# Side-chain substitutions in an antibody against an F5/8 type C domain-containing protein

The target is an F5/8 type C domain-containing protein from Nitrosopumilus sp., possibly just one domain of it. Its site spans helices, strands and loops, mixing charged and hydrophobic side chains.

Target sequence: MENNDHGSEINWVEVIKKEARGYNDIDLGEVQHIDKESITTQKGNINKDRFYIPKKFVQRFDGNTLWFTLTSEDLNLYKIDKDR

The binder is an antibody Fv with a heavy chain (HC) and a light chain (LC), each numbered sequentially.

Starting design: VH: EVQLQESGPSLVKPSQTLSLTCSVTGDSVRSSDRSWIRKFPGNKLEYMGYINPFGGTEYHPSLKSRISITRDTSKNQYYLQLNSVTTEDTATYYCASGLLSVWGAGTTVTVSS VL: DIVLTQSPATLSVTPGDSVSLSCRASQSVEQLLHWYQQKSHESPRLLIKYATLRESGIPSRFSGSGSGTDFTLSINSVETEDFGMYFCQQSNELISTFGGGTKLEIK

The predicted pose of the binder on its target:
Amino acid sequence: MENNDHGSEINWVEVIKKEARGYNDIDLGEVQHIDKESITTQKGNINKDRFYIPKKFVQRFDGNTLWFTLTSEDLNLYKIDKDR
Amino acid sequence: EVQLQESGPSLVKPSQTLSLTCSVTGDSVRSSDRSWIRKFPGNKLEYMGYINPFGGTEYHPSLKSRISITRDTSKNQYYLQLNSVTTEDTATYYCASGLLSVWGAGTTVTVSS
Amino acid sequence: DIVLTQSPATLSVTPGDSVSLSCRASQSVEQLLHWYQQKSHESPRLLIKYATLRESGIPSRFSGSGSGTDFTLSINSVETEDFGMYFCQQSNELISTFGGGTKLEIK
Repeated sequence: MENNDHGSEINWVEVIKKEARGYNDIDLGEVQHIDKESITTQKGNINKDRFYIPKKFVQRFDGNTLWFTLTSEDLNLYKIDKDR
Repeated sequence: EVQLQESGPSLVKPSQTLSLTCSVTGDSVRSSDRSWIRKFPGNKLEYMGYINPFGGTEYHPSLKSRISITRDTSKNQYYLQLNSVTTEDTATYYCASGLLSVWGAGTTVTVSS
Repeated sequence: DIVLTQSPATLSVTPGDSVSLSCRASQSVEQLLHWYQQKSHESPRLLIKYATLRESGIPSRFSGSGSGTDFTLSINSVETEDFGMYFCQQSNELISTFGGGTKLEIK
């Protein structure tokens, strides 16, 4: 549990609508929704891709960007399928 | 622009199964957590459970043995089934999405013989 | 199991008064605390999300504060359309819980 620091925690209100990025600067769009265990992001204006990402992949928030450890190899595992 | 609408019976007999439908417009049913909430007489709200974008479900512990939430993406609907109802299940039932930012209008279900 | 306790149960006020509604959690919910209004014969309406962030379209007289276990919804200069029930809800568990509500009524 790398980020269970009682004196330092992410301020979730600041994170809403901020950029979301994965490992190696993968664009995940913007943070839309945060619940207990997951974060929803949305990428694109026309073909709006949504990702439903477990919080365990959150690395840090730097004030402008919420960084995730999510890799390009695993990206599709967390992409919401619009057409099923 | 997302809209939710509940449909189903308004009267169910004890021991029967309550079945409700939530029709989703303006969004795919798969794009968000889809929830069922009920409001009892006396203004108590209870979060019954949800189905997530990947089909996973979580249910209120007191309902786990008799609740099922499912969906049908081809109809853009999701469903509540509550088995073995009693008069204590009389409530207004709402479907809701995401951070509960969008709610249906609610449907009142009375459980009575 | 996180219990949310709202107080007072009822507030009787005159339009133009400013009020504060309390929600206390039995354990920390961080900022994952949300406020709803429900008028008679209507569905709940989200007012404040993540303790302090006003939902789009909600008048600026509504504001939220708090973090952890103590939360407040403030209404500056109550208007006649504001009367109804107010609920807090926490989402720091997989299955959320709601507070018992505060009824805001005309004096």

All structures and binding outcomes here are computed, not measured. Each mutant is made from, and compared with, the baseline: the best design so far.

## LC L53M

LC L53, in CDR-L2, packs against target V13 and I16. Is predicted binding improved by L53M?

Result: It appears not; little changes. Methionine covers the same residues, suggesting that either hydrophobic side chain suits this patch. Leucine stays.

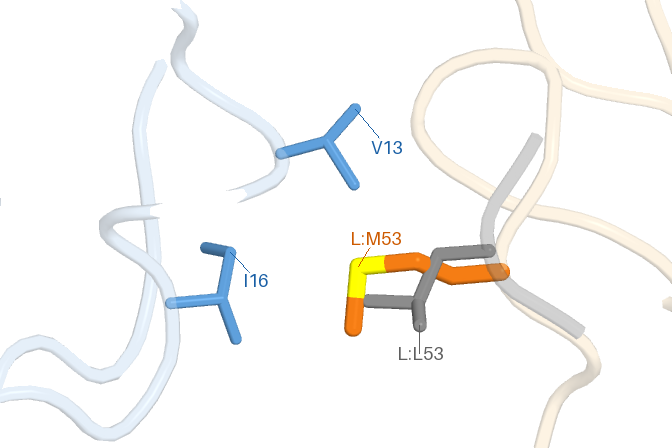
LC L53M beside target V13 and I16, with the old side chain gray, the new one orange and target residues blue. In every panel, a dashed line is a polar contact in that particular model; the discussion ignores those that don't recur across predictions.

## HC P53Y

HC P53, in CDR-H2, rests on target Y52 and I80. Would P53Y be expected to raise or lower binding?

Result: Lower it, most likely. The mutant cannot be placed confidently on the target. Tyrosine may be too bulky, or the loop may need proline's rigidity. Proline stays.

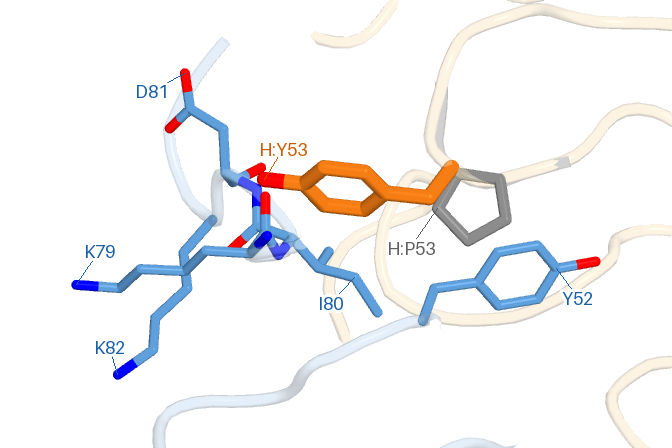
HC P53Y laid onto the baseline's pose, near target Y52 and I80.

## HC F54V

Next along the loop, HC F54 lies against target Y52 and Y78. In your opinion, does F54V push predicted affinity up or down?

Result: Down, sharply. No reliable binding arrangement emerges. Valine probably cannot replace a broad aromatic ring against these tyrosines, and F54 is retained.

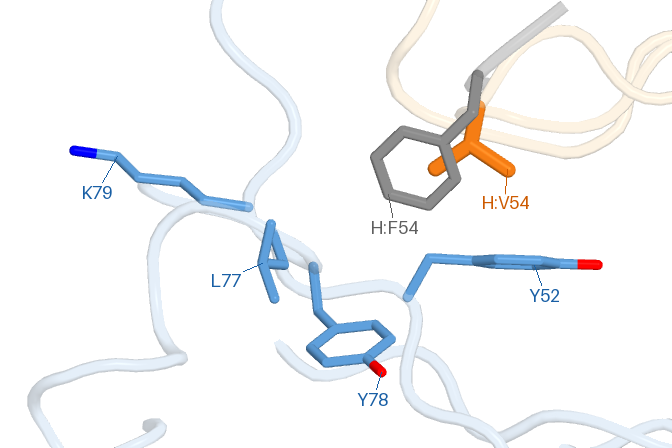
HC F54V with target Y52, L77, Y78 and K79.

## HC S31R

HC S31, in CDR-H1, touches target R50 and hydrogen-bonds to it through its own backbone. Does S31R make this a weaker binder in the model?

Result: No, a stronger one, and it becomes the baseline. Arginine keeps those contacts, hydrogen-bonds to the backbone of target K48 and reaches target I80 and K82. Its length seems to outweigh both the like charge of R50 and the loss of LC N92's hydrogen bond to target K36.

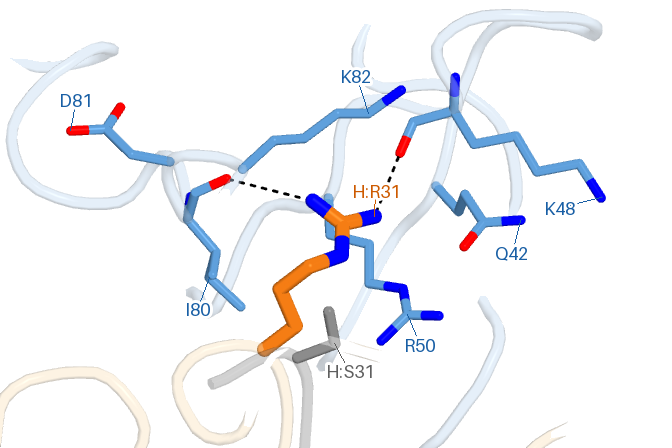
HC S31R with target K48, R50, I80 and K82.

## LC T52R

LC T52, in CDR-L2, only grazes target V13. Would T52R be expected to tighten or loosen the grip?

Result: Neither, likely. Arginine packs against V13 and forms a salt bridge with target E14, while LC Q31 gains a hydrogen bond to the backbone of target W12. These additions bring no evident benefit, perhaps because water competes for such polar contacts. Threonine stays.

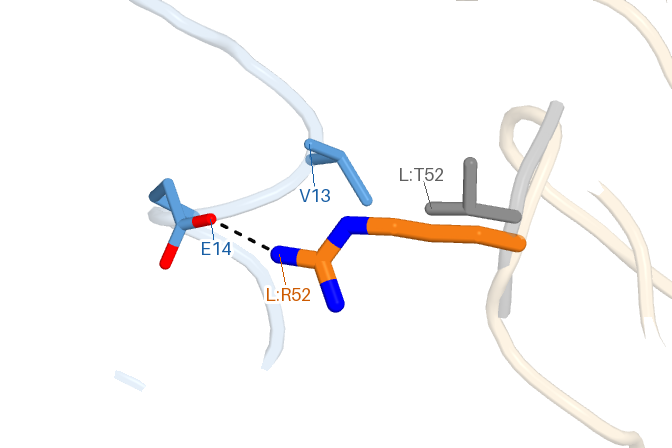
LC T52R with target V13 and E14.

## LC E93D

LC E93, in CDR-L3, makes marginal contact with target K36. Is predicted binding improved by E93D?

Result: It appears not; it stays about level. The shorter acid also just skims K36. Elsewhere, HC R30 gains contact with target R84 and LC Q31 with target W12, to no clear effect. The baseline stands.

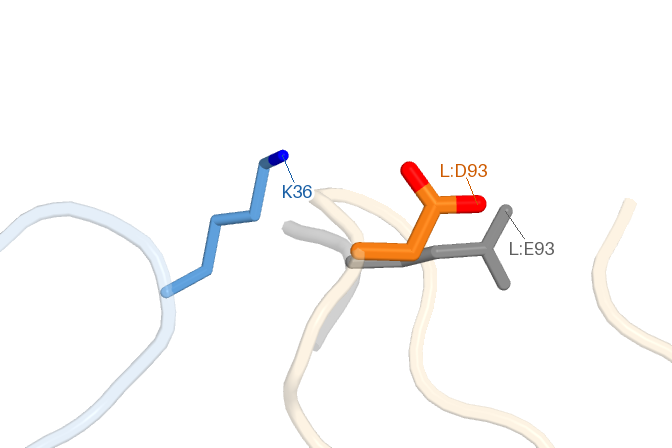
LC E93D beside target K36.

## HC R31S and LC E93D

HC R31 spans target K48, R50, I80 and K82, while LC E93 brushes target K36. Would R31S with E93D be expected to raise or lower binding?

Result: Lower it, most likely, so neither is kept. Serine only grazes R50 and I80, and aspartate remains marginal at K36. Since E93D alone is neutral, losing the arginine is the probable cause.

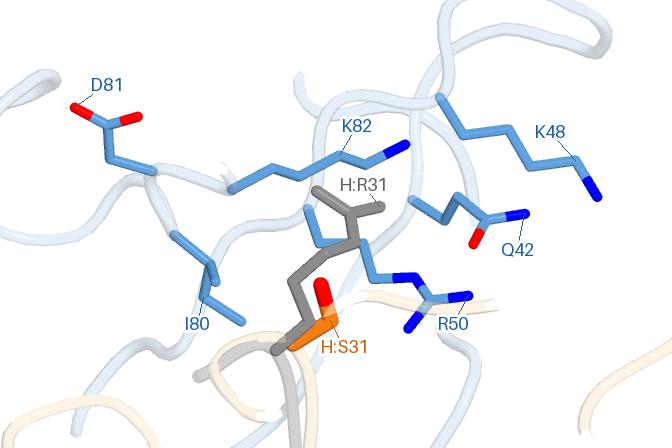
HC R31S with target K48, R50, I80 and K82.

## HC D33K and LC E93S

HC D33, in CDR-H1, packs against and hydrogen-bonds to target Y52, but sits near the like charge of target D35. LC E93 skims target K36. Do you think D33K with E93S pushes predicted affinity up or down?

Result: Up, and both enter the baseline. Lysine gives up Y52 for a salt bridge with D35, while serine still hardly meets K36. LC Q31 gains contacts with target N11 and W12. Turning repulsion into attraction is a plausible explanation, but neither substitution is tested alone.

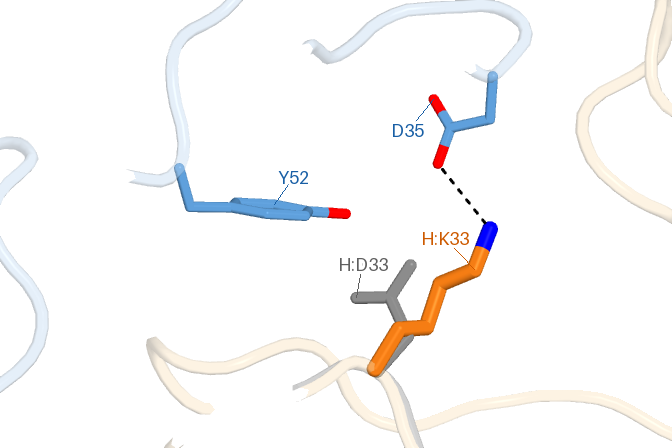
HC D33K with target D35 and Y52.

## HC P53W

HC P53 still sits against target Y52 and I80. Does P53W make this a weaker binder in the model?

Result: Yes, much weaker, and proline stays. Tryptophan touches the same residues, and HC R30 picks up target D83. However, HC N52 loses target Y52, HC F54 loses target Y78 and LC Q31 loses target N11. As with tyrosine, a large ring replacing proline probably disturbs the loop's fit.

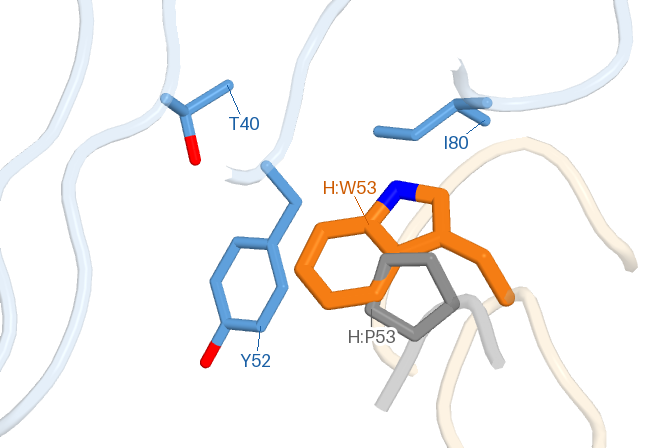
HC P53W with target T40, Y52 and I80.

## HC R31S and LC Q31L

HC R31 reaches target K48, R50, I80 and K82. LC Q31, in CDR-L1, touches target N11 and V13 and hydrogen-bonds to the backbone of target W12. Would R31S with Q31L be expected to tighten or loosen the grip?

Result: Loosen it greatly; both are discarded. Serine retains only the backbone bond to R50, and leucine only V13. LC Y50 loses V13, though LC N92 regains its bond to target K36. R31S probably contributes, and losing glutamine's hydrogen-bonding amide may add to the cost.

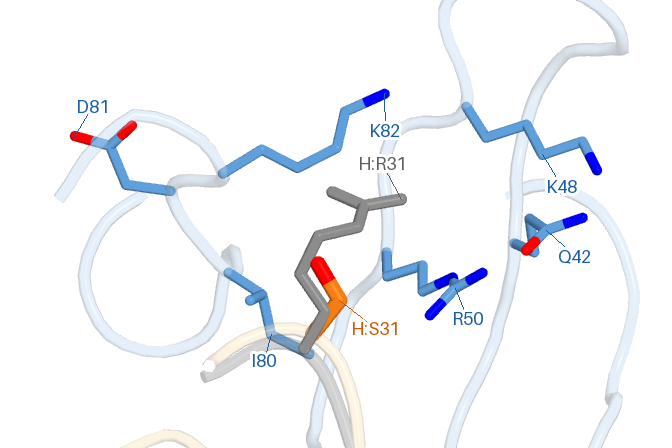
HC R31S, one of the paired substitutions, with target K48, R50, I80 and K82.

## LC Y50H

LC Y50, in CDR-L2, covers target V13, I16 and I34 and hydrogen-bonds to the I34 backbone. Is predicted binding improved by Y50H?

Result: It appears not; binding worsens markedly. Histidine keeps I16 and I34 but loses V13 and the hydrogen bond, and LC Q31 loses target N11. The smaller, more polar ring seems a poor match for this hydrophobic patch. Tyrosine stays.

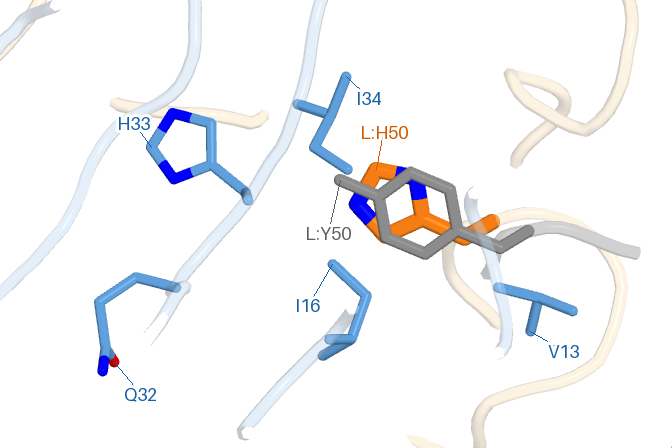
LC Y50H with target V13, I16 and I34.

## HC S28Y

HC S28, in CDR-H1, has no consistent contact with the target. Would S28Y be expected to raise or lower binding?

Result: Neither, most likely. Tyrosine reaches target K82, but resting on a flexible lysine may add little. Serine stays.

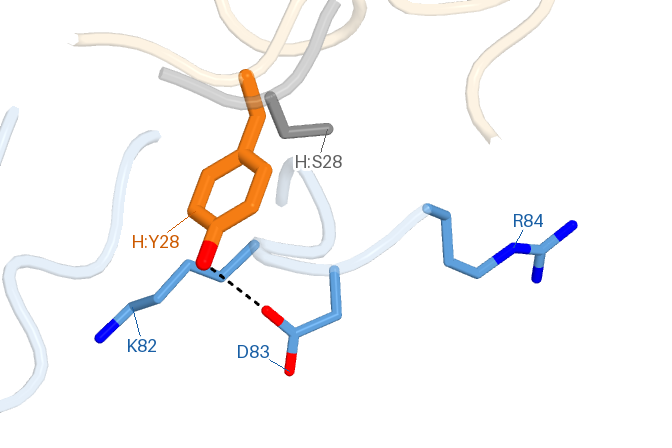
HC S28Y with target K82, D83 and R84.

## HC D27S and HC S32E

In CDR-H1, HC D27 forms a salt bridge with target R50, which HC S32 just brushes. Do you think D27S with S32E pushes predicted affinity up or down?

Result: Neither direction, it seems. HC S27 loses contact, HC E32 takes over the salt bridge, and HC R31 slips off target I80. One acid apparently stands in for the other. The baseline is unchanged.

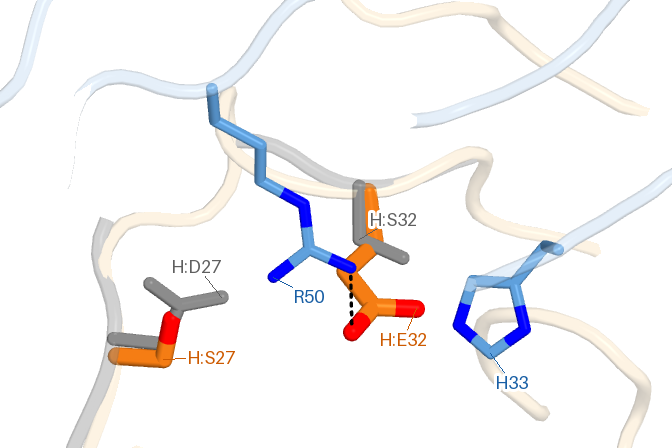
HC D27S and S32E with target H33 and R50.

## LC Y50W and LC L94S

LC Y50 covers target V13, I16 and I34, bonding to the I34 backbone. LC L94, in CDR-L3, leans on target E37. Does Y50W with L94S make this a weaker binder in the model?

Result: Yes, far weaker, and neither is kept. Tryptophan preserves the hydrogen bond and I16, but packs against target H33 instead of V13 and I34. Serine hardly reaches E37, while LC Q31 gains a hydrogen bond to target N11. Lost packing at either position could be responsible.

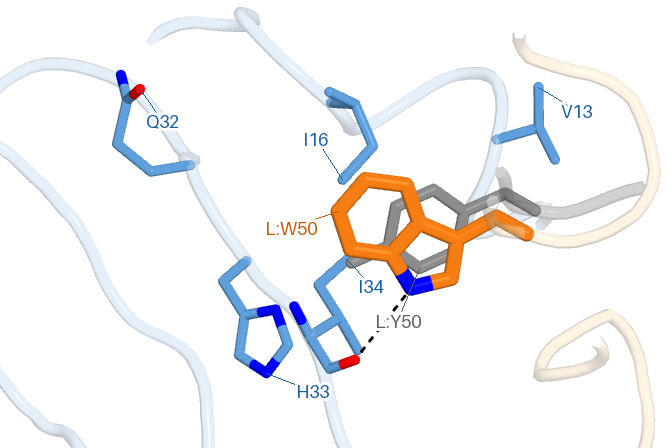
LC Y50W with target V13, I16, H33 and I34.

## HC F54K and LC L32R

HC F54 now contacts target Y52, Y78, K79 and I80. LC L32, in CDR-L1, rests against target D35. Would F54K with L32R be expected to tighten or loosen the grip?

Result: Loosen it severely; both are dropped. The complex has no dependable predicted arrangement. Losing the aromatic ring could suffice, given F54V, but the effect of L32R cannot be separated.

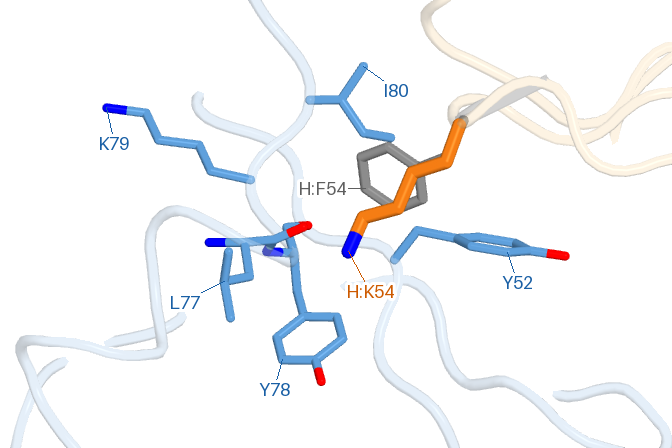
HC F54K laid onto the baseline's pose, near target Y52, Y78, K79 and I80.

## LC S91D

LC S91, in CDR-L3, shares a backbone-to-backbone hydrogen bond with target K36. Is predicted binding improved by S91D?

Result: It appears so, and this becomes the baseline. Aspartate keeps the bond and packs against target D35, while LC L32 gains target I34. Bringing like charges together should be costly, so the contacts explain this only partly. HC K33, already paired with D35, may soften the repulsion.

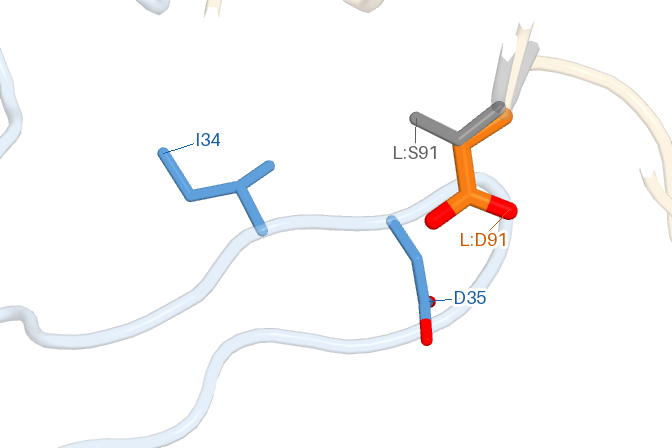
LC S91D with target I34 and D35.

## HC L99G

HC L99, in CDR-H3, only skims target H33. Would L99G be expected to raise or lower binding?

Result: Neither; binding would likely stay much the same. Glycine is equally marginal at H33, suggesting that the side chain contributes little. Leucine stays.

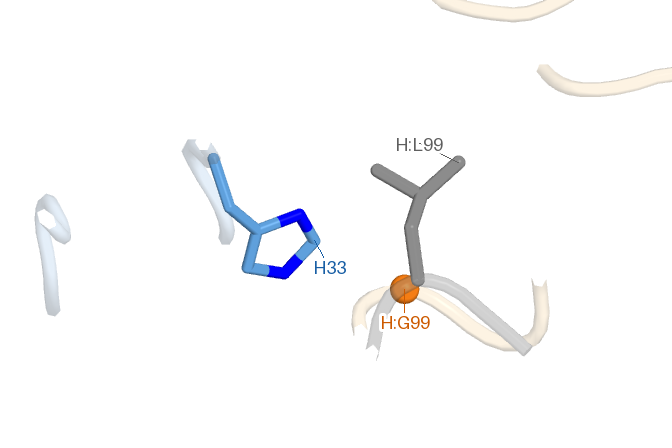
HC L99G beside target H33.

## LC S93P

LC S93 lightly touches target K36. In your opinion, does S93P push predicted affinity up or down?

Result: Down, by a wide margin, so serine stays. Proline packs against target K36 and E37, and HC S28 and R31 gain hydrogen bonds to the target backbone, but LC L94 loses E37. Since glutamate, aspartate and serine all seem tolerated here, proline's backbone constraint may distort CDR-L3.

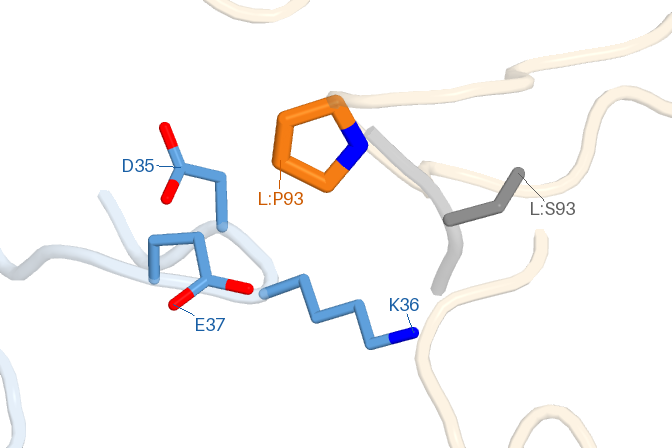
LC S93P with target D35, K36 and E37, the baseline binder laid onto the mutant's pose.

## The final design

The best design carries HC S31R, HC D33K, LC S91D and LC E93S. It is predicted to bind far better than the starting design, with a confidently modelled interface.

Final sequence: VH: EVQLQESGPSLVKPSQTLSLTCSVTGDSVRRSKRSWIRKFPGNKLEYMGYINPFGGTEYHPSLKSRISITRDTSKNQYYLQLNSVTTEDTATYYCASGLLSVWGAGTTVTVSS VL: DIVLTQSPATLSVTPGDSVSLSCRASQSVEQLLHWYQQKSHESPRLLIKYATLRESGIPSRFSGSGSGTDFTLSINSVETEDFGMYFCQQDNSLISTFGGGTKLEIK

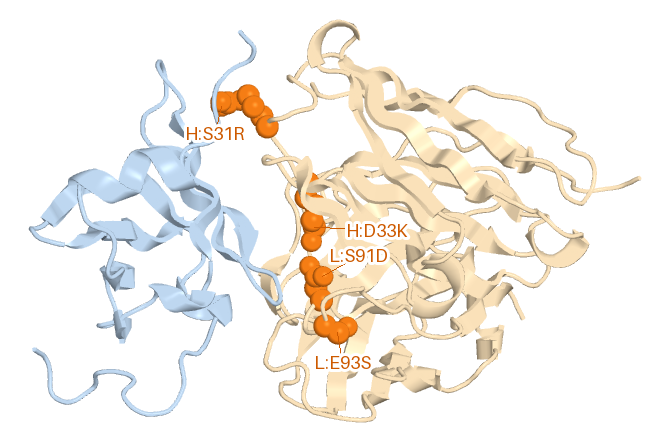
The whole final complex, with the target pale blue, the binder pale orange and side chains that differ from the start as orange spheres.

## What this target wants

The predictions favor aromatic cover at two patches. HC F54 lies across target Y52, Y78, K79 and I80, with compact HC P53 beside it. LC Y50 covers target V13, I16 and I34 and bonds to the backbone, alongside leucine or methionine at LC 53.

Around target R50, they favor a long arginine at HC 31, and an acidic partner seems to serve from either HC 27 or HC 32. Around target D35 and K36, they favor LC D91 in a design that has HC K33, which arrives together with LC S93. LC Q31 and L94 are sensible to keep, though each is replaced only as part of a pair.

The predictions argue against large rings at HC 53, losing the ring at HC 54, serine at HC 31, histidine at LC 50 and proline at LC 93. Added contacts at LC 52 or HC 28 bring no expected gain.